Researcher: Which surface does this 63-residue minibinder cover on its target, a winged helix-turn-helix transcriptional regulator from Pseudomonadota?

The target sequence is MRHLDSSHIHQLADMFRLLGDPSRLRLVVTLCGGALPATTAAEAAGLSPQLASHHLRLLKAARLVRGIRHGRQIFYDVADDHVRHMLADMAAHVAEPHKEDSALDDHLEHTA

The starting binder is SDTDRDARKEIIIDAIDEAADLIVAAILRRGRENGESDEEVIRAVDKVFDRADDLIDKVLDAD

Predicted structure:
């Protein structure tokens, strides 16, 4: 039996809305490789520290990442292996060649 | 001792972080329910985390 109620559907919608931004997506994908300080994640994702900080805070609020405070520095990681596996599966899907909907009709062979 | 002081600061900082997370989760929920733009939601979320960071800095600088 599925255990998703209306509140869970809305949380999932928020997660996907946030992942629909390329900068935020790049940060989460970067963190799939392991926990990083916010500044290191920003550099790896090609973002300014300020923009990365805003995105990481939003991702944390949506439970896509988690923060581990160490003094004034925060280390970020993906929230759990569910998020990591979902992104890995979607990345594999995108990397696969498209299956053609149907071959173009090229039944006429040219035999000269 | 410094160890006891650090342990108390950790408890306070954890509480600030937890409160901020709860407030931000409510902001996200309210923004969805009310059809707020990403910019409106981001602005409200940033205020909460900026405030939490300011409080944490004060805790770390105490004594």

Modeller: Its two helices cover a largely basic surface, including target Arg17, Arg57, Lys60, Arg69 and Arg72, with a nonpolar patch at Leu58, Ala61 and Ala62. All structures and outcomes here come from computation, not laboratory measurement. Each round is compared with the reference, the best design so far.

Researcher: What happens with D46L/A52S?

Modeller: Binder Asp46 rests against target His54 and hydrogen-bonds to it, while binder Ala52 has no consistent partner. The pair is predicted to impair binding severely. The variant cannot be placed reliably, so its contacts offer no explanation, and neither substitution can be singled out.

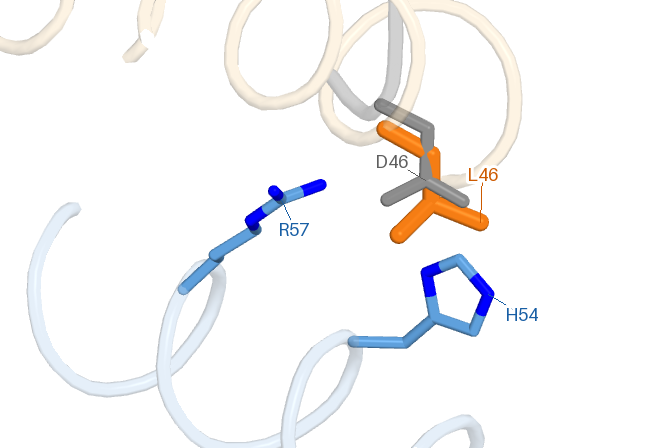
D46L is overlaid on the earlier pose near target His54 and Arg57, with the old side chain gray, the new one orange and target residues blue. Dashes in these pictures mark polar contacts in a single prediction; the text follows the consensus of the predictions, so the two can differ.

Researcher: And D61W, near the end of the second helix?

Modeller: Binder Asp61 forms a salt bridge with target Arg72. The substitution is expected to reduce affinity. No dependable pose emerges, but tryptophan cannot supply the negative charge that probably suits this arginine.

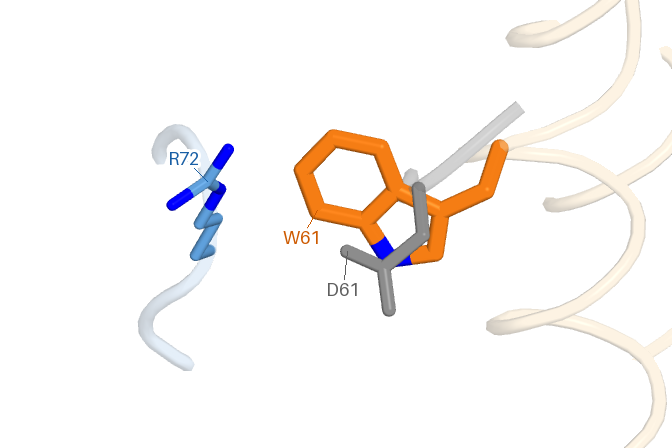
D61W is shown beside target Arg72.

Researcher: What about D38Q?

Modeller: Binder Asp38, at the other end of that helix, pairs with target Arg17. The variant is a poorer predicted binder. Its placement is uncertain, though a neutral amide would presumably attract the arginine less than a carboxylate does.

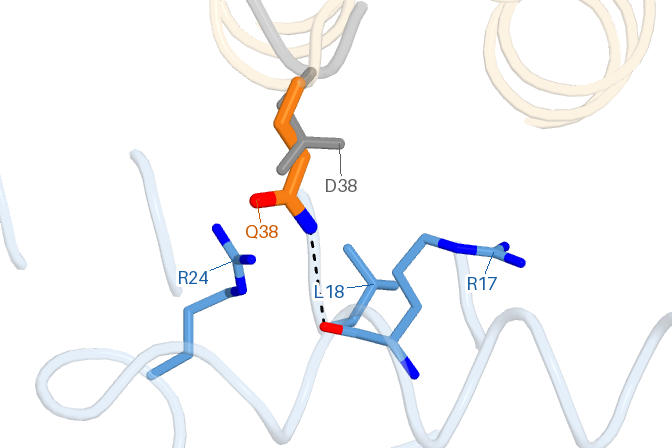
D38Q appears with target Arg17, Leu18 and Arg24.

Researcher: How does V24R/D57P fare?

Modeller: Binder Val24, in the first helix, touches target Ala61, and binder Asp57, in the second, pairs with target Arg72. Together these substitutions are expected to hurt. With no trustworthy pose, the possible causes include a charge beside a nonpolar patch, a lost salt bridge and proline's tendency to break helices.

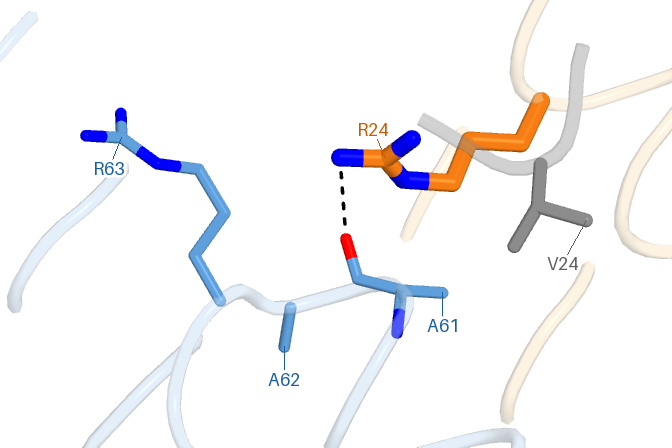
V24R is drawn near target Ala61, Ala62 and Arg63.

Researcher: What does R32E/D46L do?

Modeller: Binder Arg32 lies against target His10 and pairs with target Asp14, while binder Asp46 hydrogen-bonds to target His54. The modelled interface deteriorates. The new contacts are unresolved. Glutamate might repel target Asp14, but its effect cannot be separated from the leucine's.

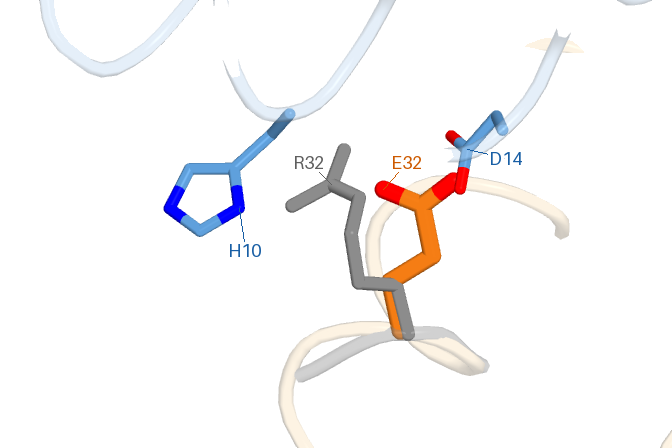
R32E is overlaid on the earlier pose beside target His10 and Asp14.

Researcher: And F49K, midway along the second helix?

Modeller: Binder Phe49 leans on target Arg57. Lysine there is predicted to impair binding. There is no reliable pose, but exchanging a broad ring for a positive charge beside arginine plausibly costs packing and adds repulsion.

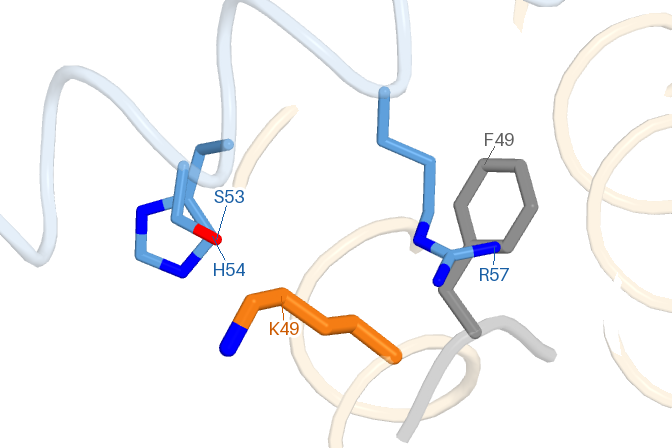
F49K is shown with target Ser53, His54 and Arg57.

Researcher: What comes of D53Y/L60T?

Modeller: Binder Asp53 forms salt bridges with target Arg57 and Arg69, and binder Leu60 touches target Arg72. The combination is expected to reduce affinity. Its position on the target is unclear, and lost charge pairing, lost packing or both could be responsible.

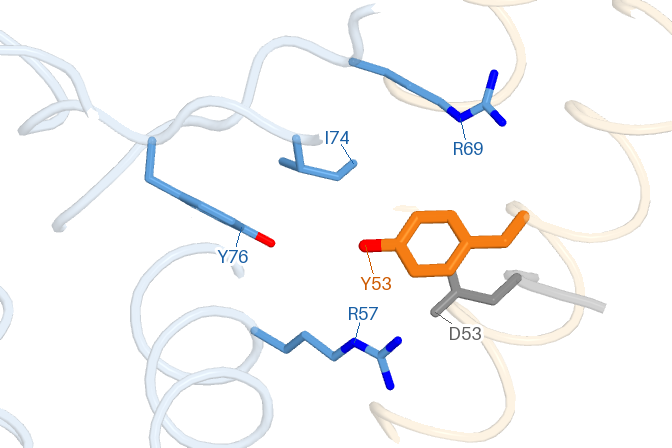
D53Y appears among target Arg57, Arg69, Ile74 and Tyr76.

Researcher: And L60T alone?

Modeller: This replaces only the binder leucine lying against target Arg72, and it is expected to hurt. Again the pose is uncertain. Threonine is shorter, more polar and less suited to helices, so it may cover the arginine poorly. The starting design remains the reference.

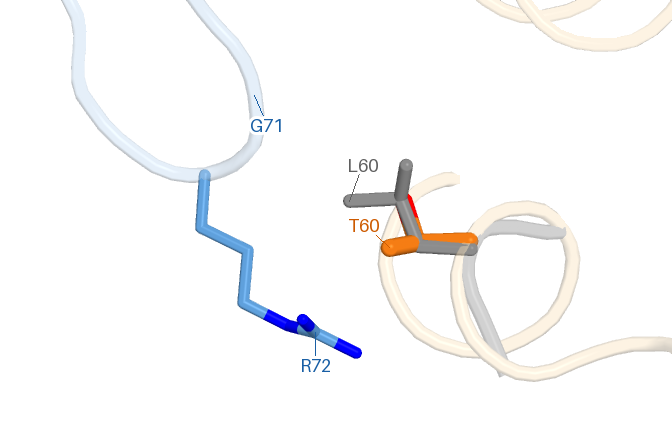
L60T is overlaid on the earlier pose near target Gly71 and Arg72.

Researcher: What about I42F/F49W/L60F?

Modeller: Binder Ile42, Phe49 and Leu60 touch target Leu58, Arg57 and Arg72, respectively. The modelled interface improves, and this becomes the reference. Phe42 meets target His54 and Leu58, Trp49 spans target His54, Arg57 and Leu58, and Phe60 covers target Gly71 and Arg72. Binder Asp21 also gains packing against target Lys60. Larger rings probably fill the interface more fully, although this round cannot apportion the credit.

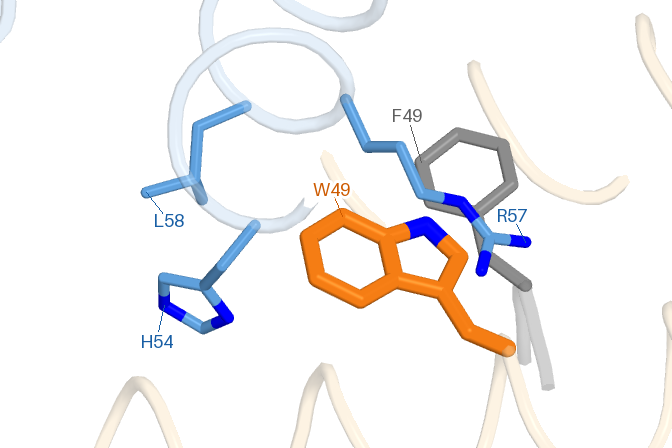
F49W is drawn with target His54, Arg57 and Leu58.

Researcher: How does I13A fare?

Modeller: Binder Ile13, in the first helix, rests on target Arg69. Alanine is expected to enhance affinity and is carried forward. It still touches Arg69, while binder Glu10 now settles against target Arg69 and Gly71 and hydrogen-bonds to the Gly71 backbone. The smaller side chain may let this end of the helix approach more closely.

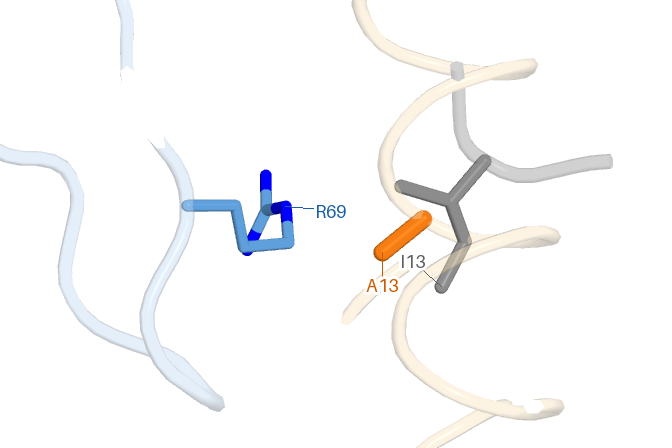
I13A is shown beside target Arg69.

Researcher: What happens with W49F?

Modeller: Binder Trp49 lies across target His54, Arg57 and Leu58. The reversion is a poorer predicted binder, so tryptophan stays. Phenylalanine keeps those partners and adds a backbone hydrogen bond with Arg57. However, binder Phe42 trades target His54 for Leu18 and Arg24, and binder Asp21 loses its packing against target Lys60. The larger ring may seat the surrounding interface better.

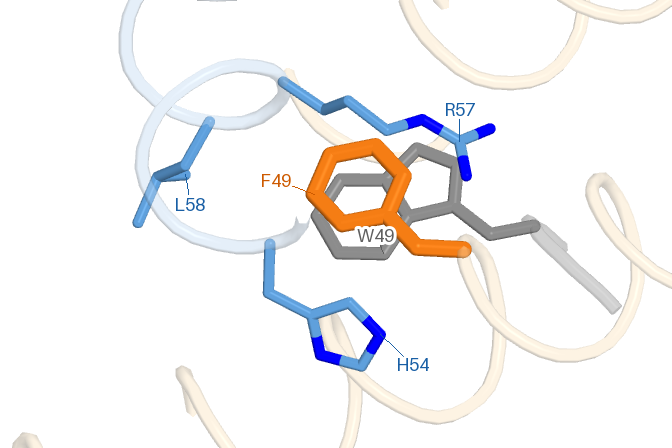
W49F appears with target His54, Arg57 and Leu58.

Researcher: And D14N/D17E?

Modeller: The binder's own Asp14 and Asp17 both form salt bridges with target Arg69. The pair is predicted to impair binding. Asn14 only grazes Arg69, and binder Glu10 loses its packing there, although Glu17 pairs with target Arg57, Lys60 and Arg69 and touches Ile74. Those added bridges may not compensate for a looser fit around Arg69.

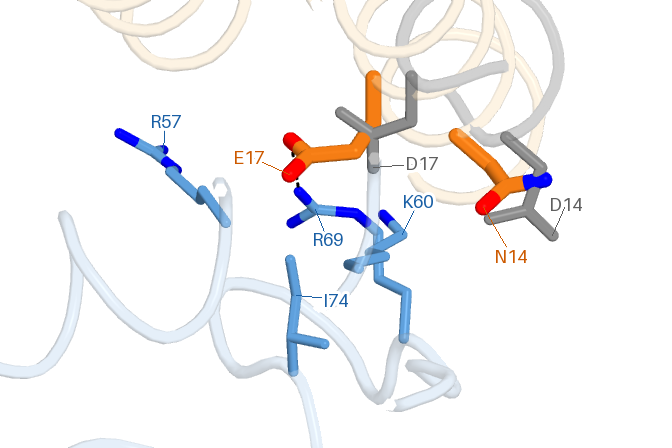
D17E and D14N are drawn with target Arg57, Lys60, Arg69 and Ile74.

Researcher: What does A25M/D46L do?

Modeller: Binder Ala25 just brushes target Ala61, and binder Asp46 hydrogen-bonds to target His54. The pair is predicted to improve binding greatly and joins the reference. Met25 reaches target Asp14, Ala61 and Ala62, while Leu46 scarcely meets His54. Binder Arg29 gains a salt bridge with target Asp14, and binder Arg32 shifts its packing from target His10 to Arg17. Binder Val24 and Leu28 lose contact with target Ala61 and Leu58, respectively.

Methionine filling the nonpolar patch is a plausible explanation, but neither substitution is isolated. D46L also appears in two poorer predicted binders, so its own contribution is unclear.

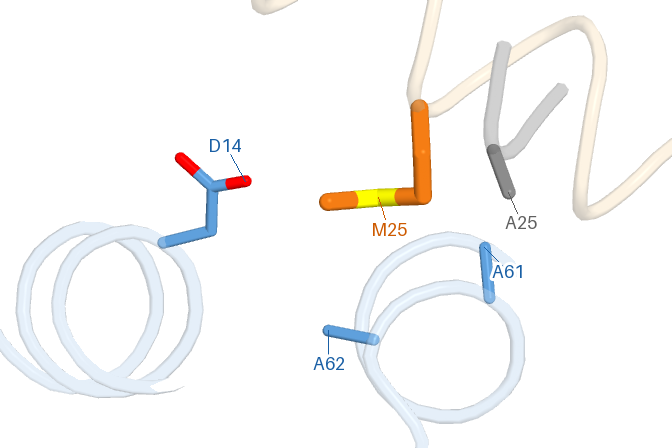
A25M is shown with target Asp14, Ala61 and Ala62.

Researcher: What comes of E10S/M25R/W49Y?

Modeller: Binder Glu10 contacts target Arg69 and Gly71, Met25 covers target Asp14, Ala61 and Ala62, and Trp49 spans target His54, Arg57 and Leu58. The modelled interface deteriorates sharply, and the binder shifts. Ser10 hardly reaches its partners. Arg25 keeps only Ala61, hydrogen-bonding to its backbone, and Tyr49 retains the ring's partners while bonding to the Arg57 backbone. Binder Arg29 loses its salt bridge. The new hydrogen bonds apparently cannot offset the contacts lost along the first helix.

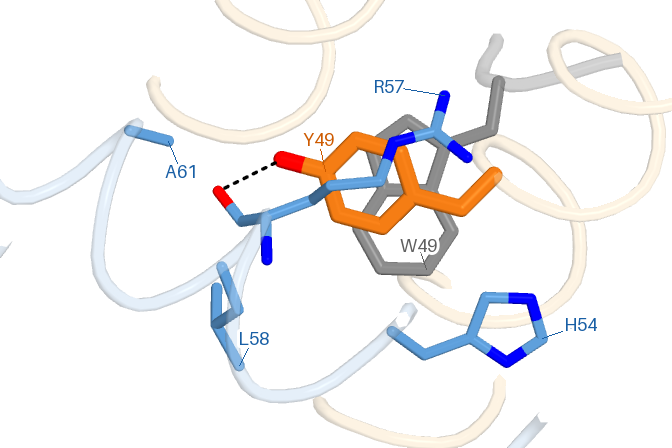
W49Y appears with target His54, Arg57, Leu58 and Ala61.

Researcher: How about D17Q/D21E/R29E?

Modeller: Binder Asp17, Asp21 and Arg29 pair with target Arg69, Lys60 and Asp14, respectively, and Asp21 also touches target Ala61. This set is expected to reduce affinity substantially. Glu21 keeps both partners, but Gln17 makes only glancing contacts and Glu29 has no stable partner. Binder Met25 loses target Asp14, and binder Trp49 loses target Leu58 while gaining a hydrogen bond to His54. Poorer charge matching is a likely contributor.

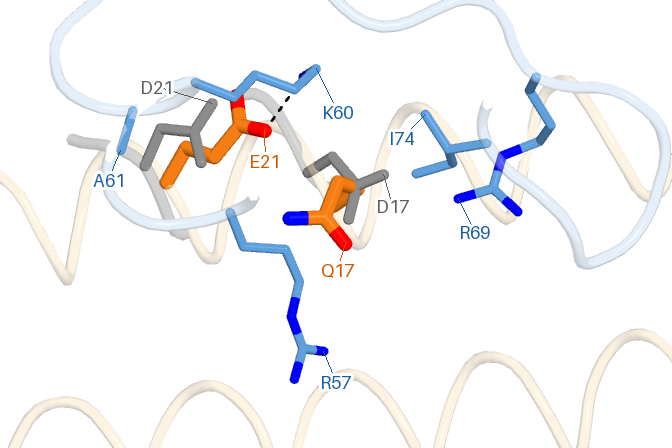
D21E and D17Q are drawn with target Arg57, Lys60, Ala61, Arg69 and Ile74.

Researcher: And D21E/R29K?

Modeller: Binder Asp21 contacts target Lys60 and Ala61, and binder Arg29 pairs with target Asp14. Although both charges are preserved, this is a far poorer predicted binder. Glu21 holds its contacts, but Lys29 finds no lasting partner and binder Met25 again loses target Asp14. Binder Asp17 and Trp49 gain polar contacts with target Arg57 and His54, respectively. Side-chain length and shape seem to matter alongside charge, though either substitution could be responsible.

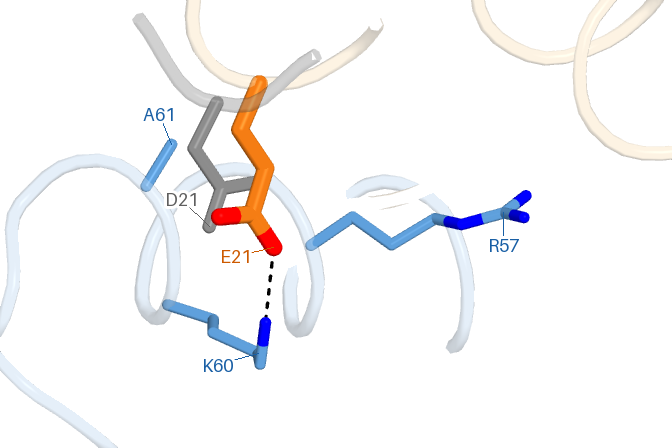
D21E is shown near target Arg57, Lys60 and Ala61.

Researcher: What happens with D2K/W49F/F60R?

Modeller: Binder Asp2 has no regular target contact, Trp49 spans target His54, Arg57 and Leu58, and Phe60 covers target Gly71 and Arg72. The combination is expected to hurt badly. The binder moves, Phe49 lacks the His54 contact, and neither Lys2 nor Arg60 engages steadily. Binder Glu10 loses target Arg69 and Gly71, while binder Leu28 gains target Leu18 and Leu58. A smaller central ring and a positive charge near target Arg72 may both contribute.

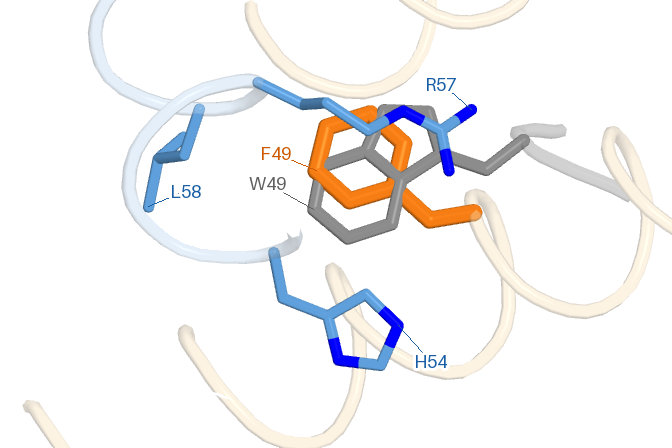
W49F is drawn beside target His54, Arg57 and Leu58.

Researcher: Which design is best overall?

Modeller: The one carrying I13A/A25M/I42F/D46L/F49W/L60F. It is a far better predicted binder than the start, with a confidently modelled interface.

Its sequence is SDTDRDARKEIIADAIDEAADLIVMAILRRGRENGESDEEVFRAVLKVWDRADDLIDKVFDAD

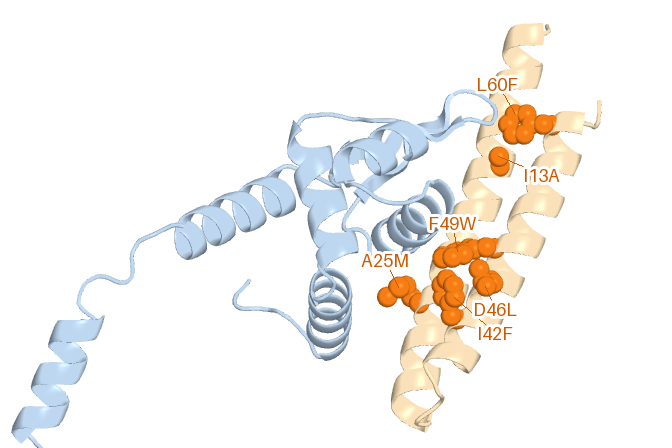
The whole final complex shows the target in pale blue and the binder in pale orange, with side chains that differ from the start as orange spheres.

Researcher: What does this target want from a binder?

Modeller: The predictions favor acidic side chains facing its basic surface: binder Asp14 and Asp17 at target Arg69, Asp21 at target Lys60, Asp53 at target Arg57, and Asp57 and Asp61 at target Arg72. The target's own Asp14 is met by binder Arg29 and Arg32.

They also favor broad packing, with binder Trp49 across target His54, Arg57 and Leu58, and a small Ala13 that seems to let binder Glu10 reach the target backbone. Binder Met25 over the alanine patch and Phe42 and Phe60 on either side of the tryptophan are favored too, although their support comes only from combined substitutions.

They argue against removing paired charges, placing positive side chains beside target arginines, or shrinking binder positions 49 and 60. Even charge-preserving substitutions can reduce predicted affinity, and an added hydrogen bond or salt bridge need not help when the surrounding packing is lost.